Scientist: The site on the small subunit of bacterial exodeoxyribonuclease 7 is a long, greasy helical surface bordered by glutamates. How does a two-helix minibinder cover the grease while accommodating the charge?

The target is MKPSKPQGLSFEKSLEKLEGLVKKLESGELSLEDSVQAFEEGVELSNFCSQKLDEAEKKVEILLTKDGTLKKEPFEA

The starting binder is SPEEEIKRALKERMRSSMAQLEETAARNAVALENIEEGDGADEILEKIDRLNELLARLMGVMGELVARQ

Predicted complex (target, then binder):
Amino acid sequence: MKPSKPQGLSFEKSLEKLEGLVKKLESGELSLEDSVQAFEEGVELSNFCSQKLDEAEKKVEILLTKDGTLKKEPFEA
Amino acid sequence: SPEEEIKRALKERMRSSMAQLEETAARNAVALENIEEGDGADEILEKIDRLNELLARLMGVMGELVARQ
């Protein structure tokens, strides 16, 4: 994934896009080459989403056993 | 033949992409395990679960595609 590729995308929008790619791949309507390209795009989105979750986890006071520690705004950015 | 070279390149891309995806899924699984030991309901847990489900589906679809080649 290039550093600028997911710029401006929210986590939720990226997740929606990933789901769309998955559904398109599952439909079986893509050629082999288009399927590989869509899969690669999905991997890039997956890495982006994973990075956003990791960042949110670190910014949120996620202490094991602490009640109510995970109502966090940065996760929605 | 040129056609065989193109197919070989596609298979290599598929293998490389699958390896990256498997690594990402493994990291997310560890993150989910660490958070699940908390007490409260967590939006981040729900989002990790949704992401992991999509990753599993993505891996499954690519596995089927590879098998058909």

Colleague: All structures and outcomes here are computed, so real binding may differ. Changes are always in the binder, and the residues they contact are the target's.

Scientist: What about Met18 to Phe, Asn28 to Ala and Leu58 to Asn? Met18 grazes the target's Phe39, Asn28 hydrogen-bonds to Ser50, and Leu58 rests against Val22, Phe39 and Gly42.

Colleague: That mutant ranks far worse, with no reliable placement. A polar Asn58 in an oily pocket is one plausible cause.

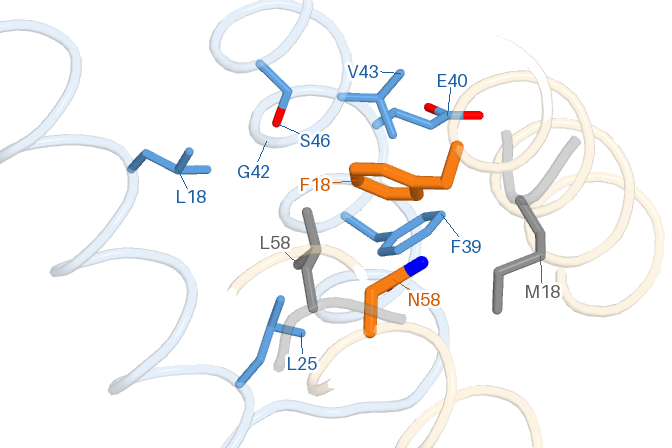
Leu58 to Asn and Met18 to Phe on the earlier pose near Leu25 and Phe39, with old side chains gray, new ones orange and target residues blue. Only one of the repeated predictions is pictured each time, with dashes for its possible hydrogen bonds; some don't hold up in repeat predictions, and the text doesn't count them.

Scientist: And Asp39 to Pro, where the binder's loop makes no lasting contact?

Colleague: It ranks better and is kept. Proline reaches the target's Leu64 and may also stiffen the loop.

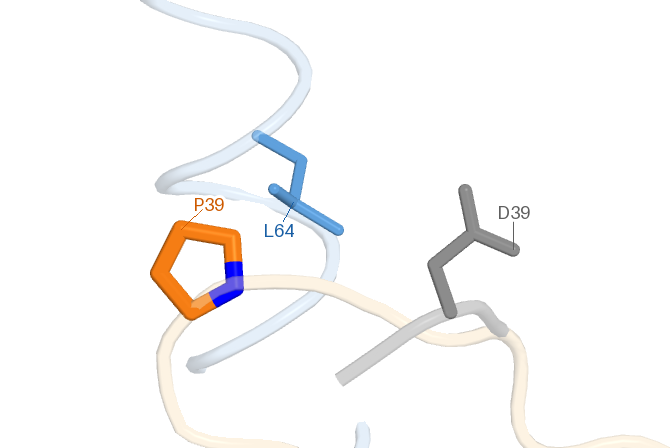
Asp39 to Pro beside the target's Leu64, with the old binder laid onto the new pose.

Scientist: Leu10 to Ser, Ile44 to Trp and Leu58 to Tyr? Leu10 covers Leu32, Glu33 and Val36, Ile44 meets Ala56 and Val60, and Leu58 occupies its pocket.

Colleague: The ranking is about level, so nothing is adopted. Ser10 keeps only Leu32, while Trp44 reaches Phe11 and Leu53, and Tyr58 hydrogen-bonds to Ala38's backbone. Gains may offset losses.

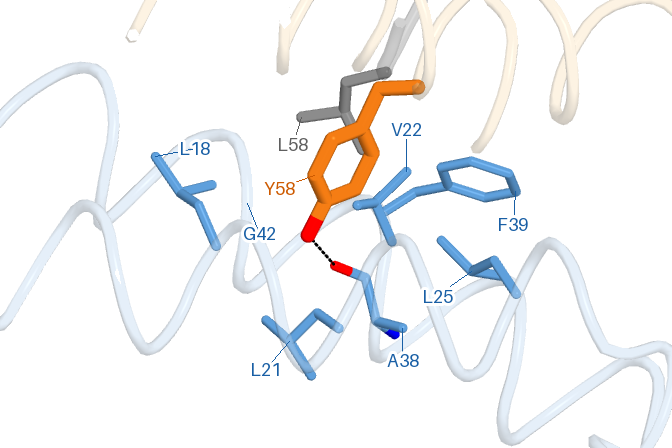
Leu58 to Tyr among the target's Val22, Leu25, Ala38 and Phe39.

Scientist: Arg13 to Ala, Lys47 to Met and Gln69 to Ala? Arg13 and Lys47 form salt bridges with Glu40 and Glu12, and Gln69 touches Leu32.

Colleague: Predicted affinity is much lower. Both bridges vanish and Leu32 loses cover, though the individual costs can't be separated.

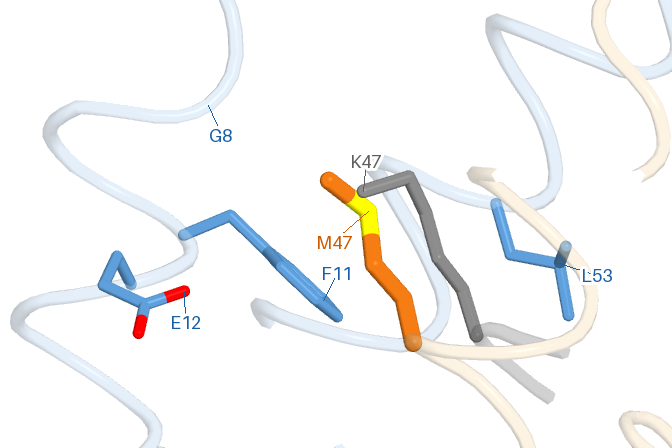
Lys47 to Met near the target's Phe11, Glu12 and Leu53.

Scientist: Ser17, which lies against the target's Phe39, to Phe?

Colleague: It ranks worse. The ring adds Glu40 and Val43, but the binder's Arg13 stops nestling against Glu40, suggesting crowding.

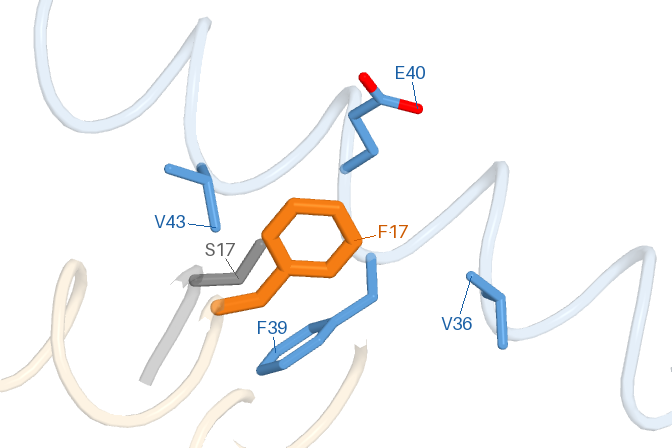
Ser17 to Phe beside the target's Phe39, Glu40 and Val43.

Scientist: Thr24 to Ser, Asn28 to Leu and Ile48 to Val? The first two hydrogen-bond to Asn47 and Ser50, and Ile48 touches Leu53.

Colleague: This one ranks far worse. Its pose is too uncertain for contacts to explain why.

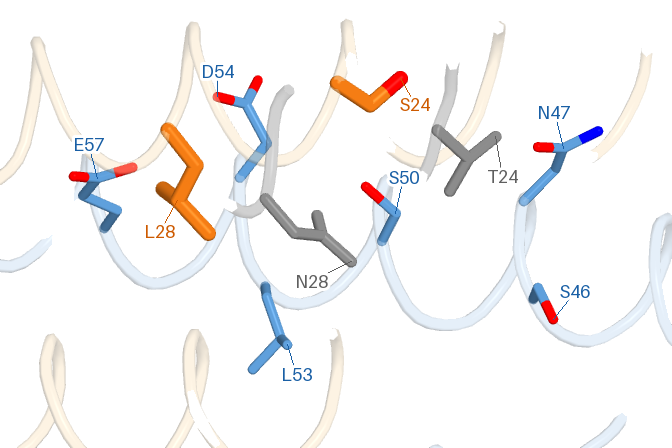
Thr24 to Ser and Asn28 to Leu on the earlier pose, near the target's Asn47 and Ser50.

Scientist: Arg27, which has no stable partner, to Lys?

Colleague: Predicted affinity is essentially unchanged, and Arg27 stays. Lysine keeps the charge and only skims Ser50.

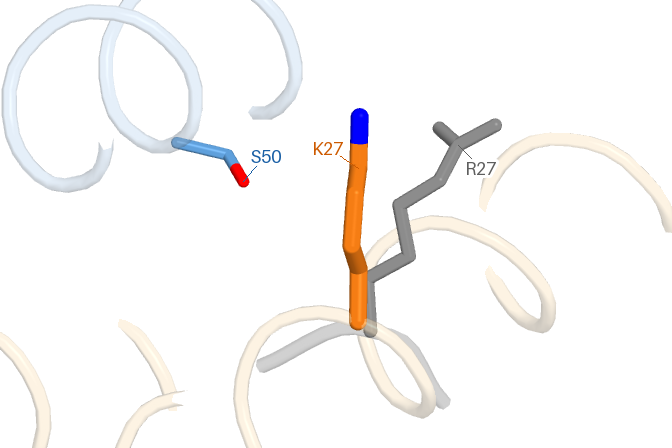
Arg27 to Lys near the target's Ser50.

Scientist: Ile6 to Arg, Ala31 to Ser and Leu55 to Ile? Ile6 and Ala31 just brush Glu33 and Glu57, and Leu55 meets Ser46.

Colleague: The mutant ranks better and becomes the best design so far. Arg6 forms a salt bridge with Glu33, Ser31 hydrogen-bonds to Glu57, and Ile55 retains Ser46. Polar partners for the glutamates may outweigh Thr24's lost bond to Asn47.

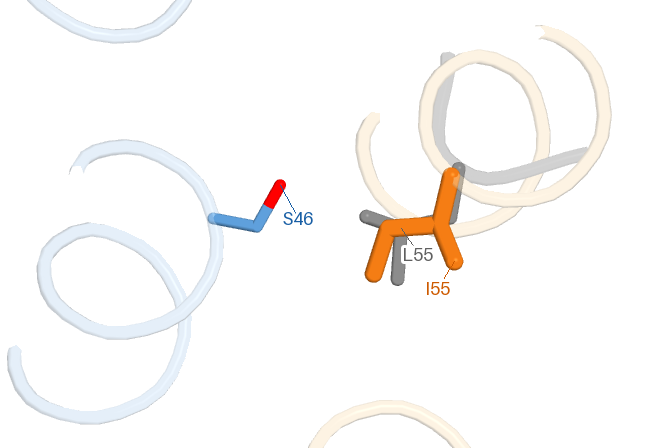
Leu55 to Ile against the target's Ser46.

Scientist: Leu10 to Asp, Met14 to Leu and Leu58 to Gln? Leu10 spans Leu32, Glu33 and Val36, Met14 touches Val36, and Leu58 contacts Leu18, Val22, Phe39 and Gly42.

Colleague: Predicted affinity falls sharply. Leu14 gains Phe39, but Asp10 holds only Val36, and Gln58 gives up Leu18 and Phe39 while bonding to Ser46. Lost hydrophobic cover probably hurts, as may an acid near Glu33.

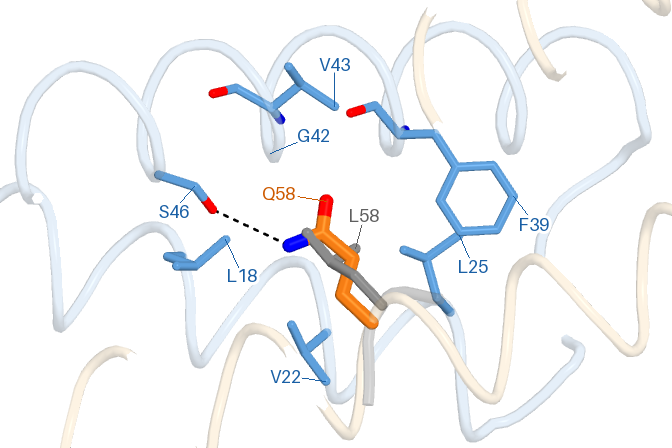
Leu58 to Gln among the target's Leu18, Val22, Phe39 and Ser46.

Scientist: Suppose Leu10 to Asp comes with Ser17 to Phe and Met62 to Ile, at two positions touching Phe39?

Colleague: That ranks worse. Ile62 keeps Phe39 and Phe17 spreads from Val36 to Val43, but Asp10 again loses Leu32 and Glu33. The binder's Leu21 leaves Phe39, perhaps displaced by the new ring.

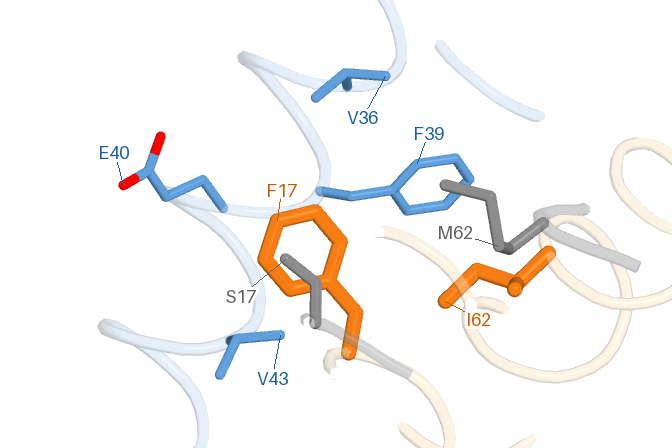
Ser17 to Phe and Met62 to Ile around the target's Phe39.

Scientist: Ser17 to Phe, Arg27 to Lys and Leu58 to Gln? Ser17 and Leu58 share Phe39, while Arg27 skims Ser50.

Colleague: Predicted affinity is lower. Lys27 stays peripheral, and although Phe17 touches Phe39, both Gln58 and Leu21 lose it, which likely weakens the core.

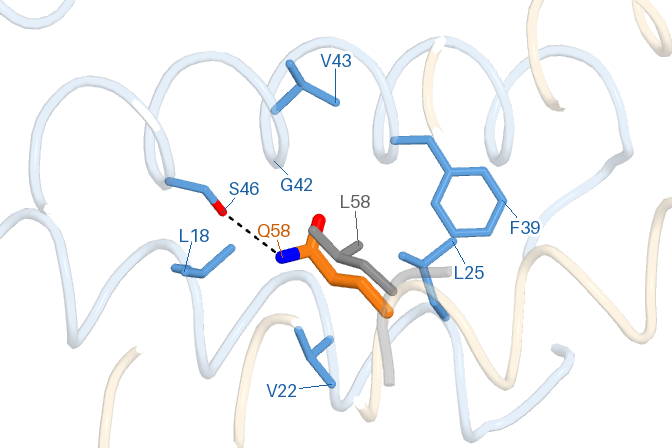
Leu58 to Gln near the target's Val22, Phe39, Gly42 and Ser46.

Scientist: Ser17 to Gln, Pro39 to Ser and Ala41 to Arg? Ser17 meets Phe39, Pro39 now rests against Leu70, and Ala41 grazes Val60.

Colleague: It ranks far worse, although Gln17 adds Glu40 and Val43 and Arg41 leans on Val60. Ser39 hardly reaches the target, and Arg13 slips off Val36. A looser loop and crowding at 17 could both contribute.

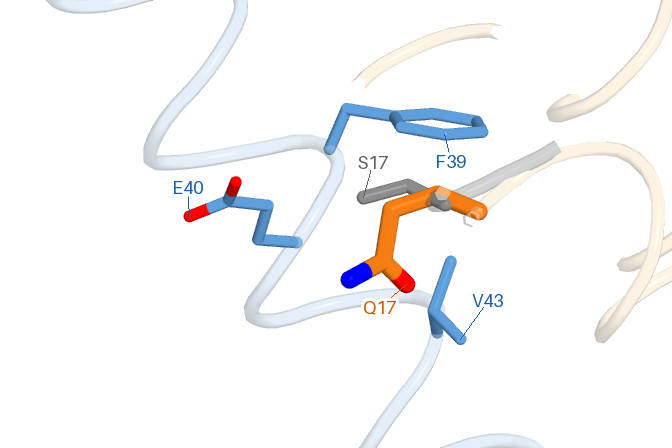
Ser17 to Gln beside the target's Phe39, Glu40 and Val43.

Scientist: Leu21 to Ile, Arg50 to Gln and Met62 to Leu? Leu21 and Met62 contact Phe39, and Arg50 pairs with Glu12.

Colleague: The mutant ranks worse. Leu62 keeps Phe39, but Ile21 holds only Val43 and Gln50 lacks the salt bridge. Either loss could matter.

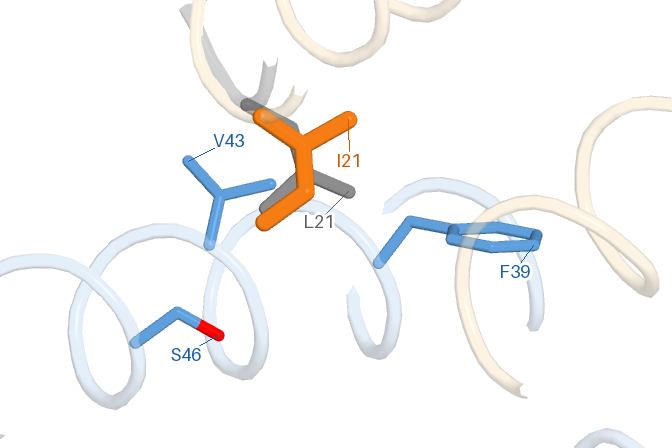
Leu21 to Ile near the target's Phe39 and Val43.

Scientist: Ser31 to Ala, Pro39 to Asp and Arg57 to Glu? They currently engage the target's Glu57, Leu70, and Val22 plus Glu26, respectively.

Colleague: Predicted affinity is far lower. Ala31 and Asp39 lose their partners, and the binder's new glutamate faces Glu26, presumably turning attraction into repulsion.

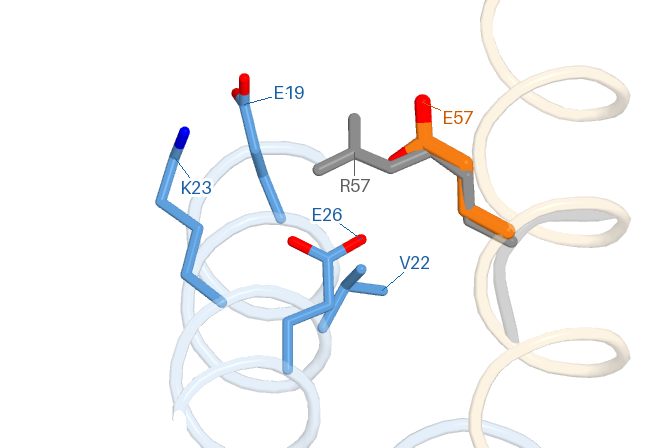
Arg57 to Glu near the target's Val22 and Glu26.

Scientist: What about Ser17 to Phe alone in the best design so far, where serine still touches Phe39?

Colleague: It ranks worse here too. Phe17 adds Glu40 and Val43, but Arg13 loses Val36, Leu21 loses Phe39 and Leu65 loses Ser35. Bulk seems to unsettle the surrounding fit.

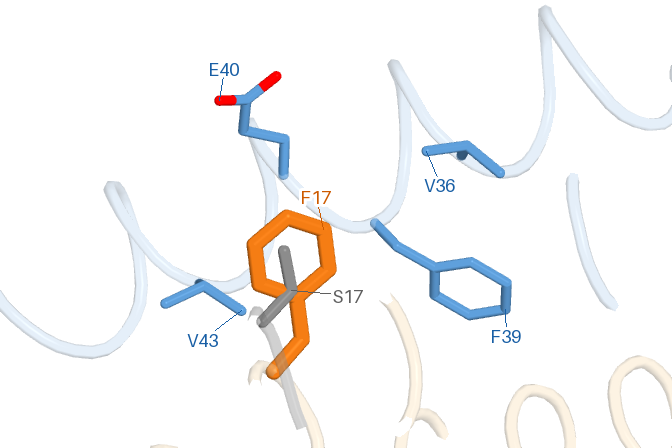
Ser17 to Phe among the target's Val36, Phe39, Glu40 and Val43.

Scientist: Arg13 to Lys? The arginine lies along Val36 and Glu40, forming a salt bridge with the latter.

Colleague: Predicted affinity drops. Lysine preserves the bridge but not the packing, so arginine's shape apparently matters alongside its charge.

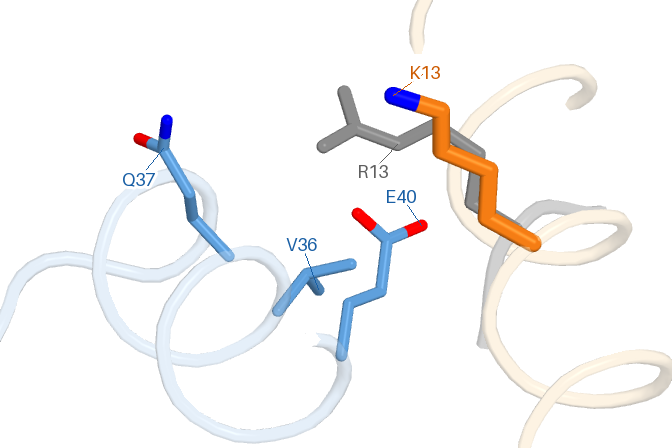
Arg13 to Lys near the target's Val36 and Glu40.

Scientist: Ser17 to Arg, Thr24 to Asn and Gln69 to Met? These touch Phe39, Ser46 and Leu32, respectively.

Colleague: That ranks much worse. Arg17 adds Val43, Asn24 hydrogen-bonds to Ser46 and Asn47, and Met69 keeps Leu32. However, Leu10 loses Leu32 and Glu33, and Arg13 loses Val36, again consistent with crowding at 17.

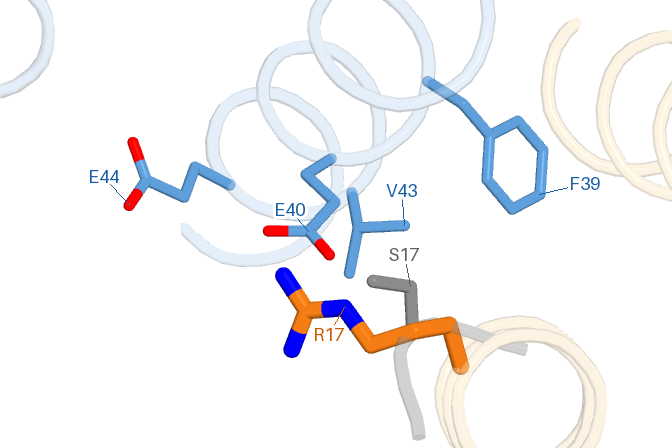
Ser17 to Arg near the target's Phe39, Glu40 and Val43.

Scientist: Asn28 to Leu, Ser31 to Leu and Lys47 to Ser? Asn28 and Ser31 hydrogen-bond to Ser50 and Glu57, while Lys47 pairs with Glu12 and touches Phe11, Leu53 and Phe75.

Colleague: It ranks better, and all three are kept. Leu28 rests against Ser50, Leu31 covers Leu53, Asp54 and Glu57, and Ser47 retains Phe11 and Leu53. Added nonpolar contact may repay the lost polar bonds, especially as Arg50 still pairs with Glu12. Leu28 also appeared in a much poorer mutant, so accompanying changes evidently matter.

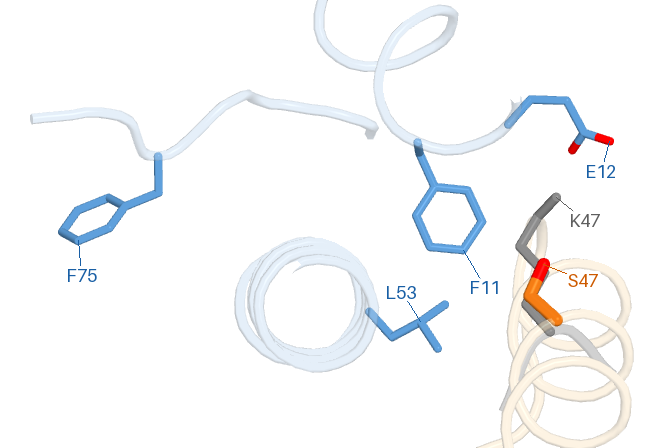
Lys47 to Ser near the target's Phe11, Glu12, Leu53 and Phe75.

Scientist: Which design is best overall?

Colleague: That last mutant, which ranks far better than the start and has a confidently predicted interface. It carries Arg6, Leu28, Leu31, Pro39, Ser47 and Ile55.

Its sequence is SPEEERKRALKERMRSSMAQLEETAARLAVLLENIEEGPGADEILESIDRLNELIARLMGVMGELVARQ

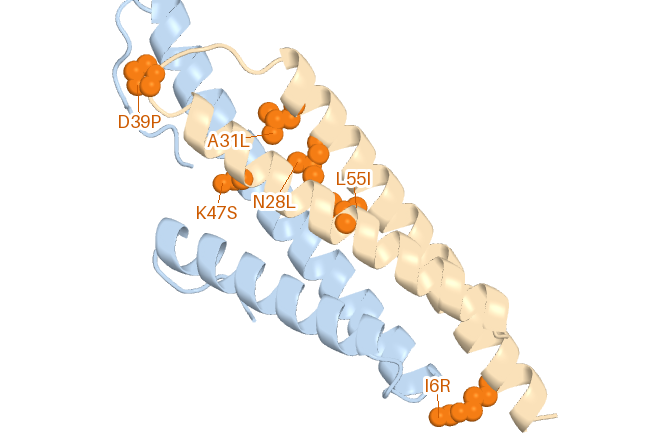
The final complex, with the target pale blue, the binder pale orange and side chains that differ from the start as orange spheres.

Scientist: So what does this target want from a binder?

Colleague: The predictions favor a hydrophobic core, with the binder's Leu21, Leu58 and Met62 around the target's Phe39, Leu51 and Leu54 along Leu15, and Leu10 and Leu65 over Leu32. At the edges, they favor arginines at binder positions 6, 13, 50 and 57, facing Glu33, Glu40, Glu12 and Glu26. Proline suits the loop at 39, and leucines at 28 and 31 do well together with Ser47.

They disfavor anything bulky in place of Ser17, and lysine in place of Arg13. Asn or Gln at 58 and acids at 10 or 57 also look best avoided, though that evidence comes only from combined changes.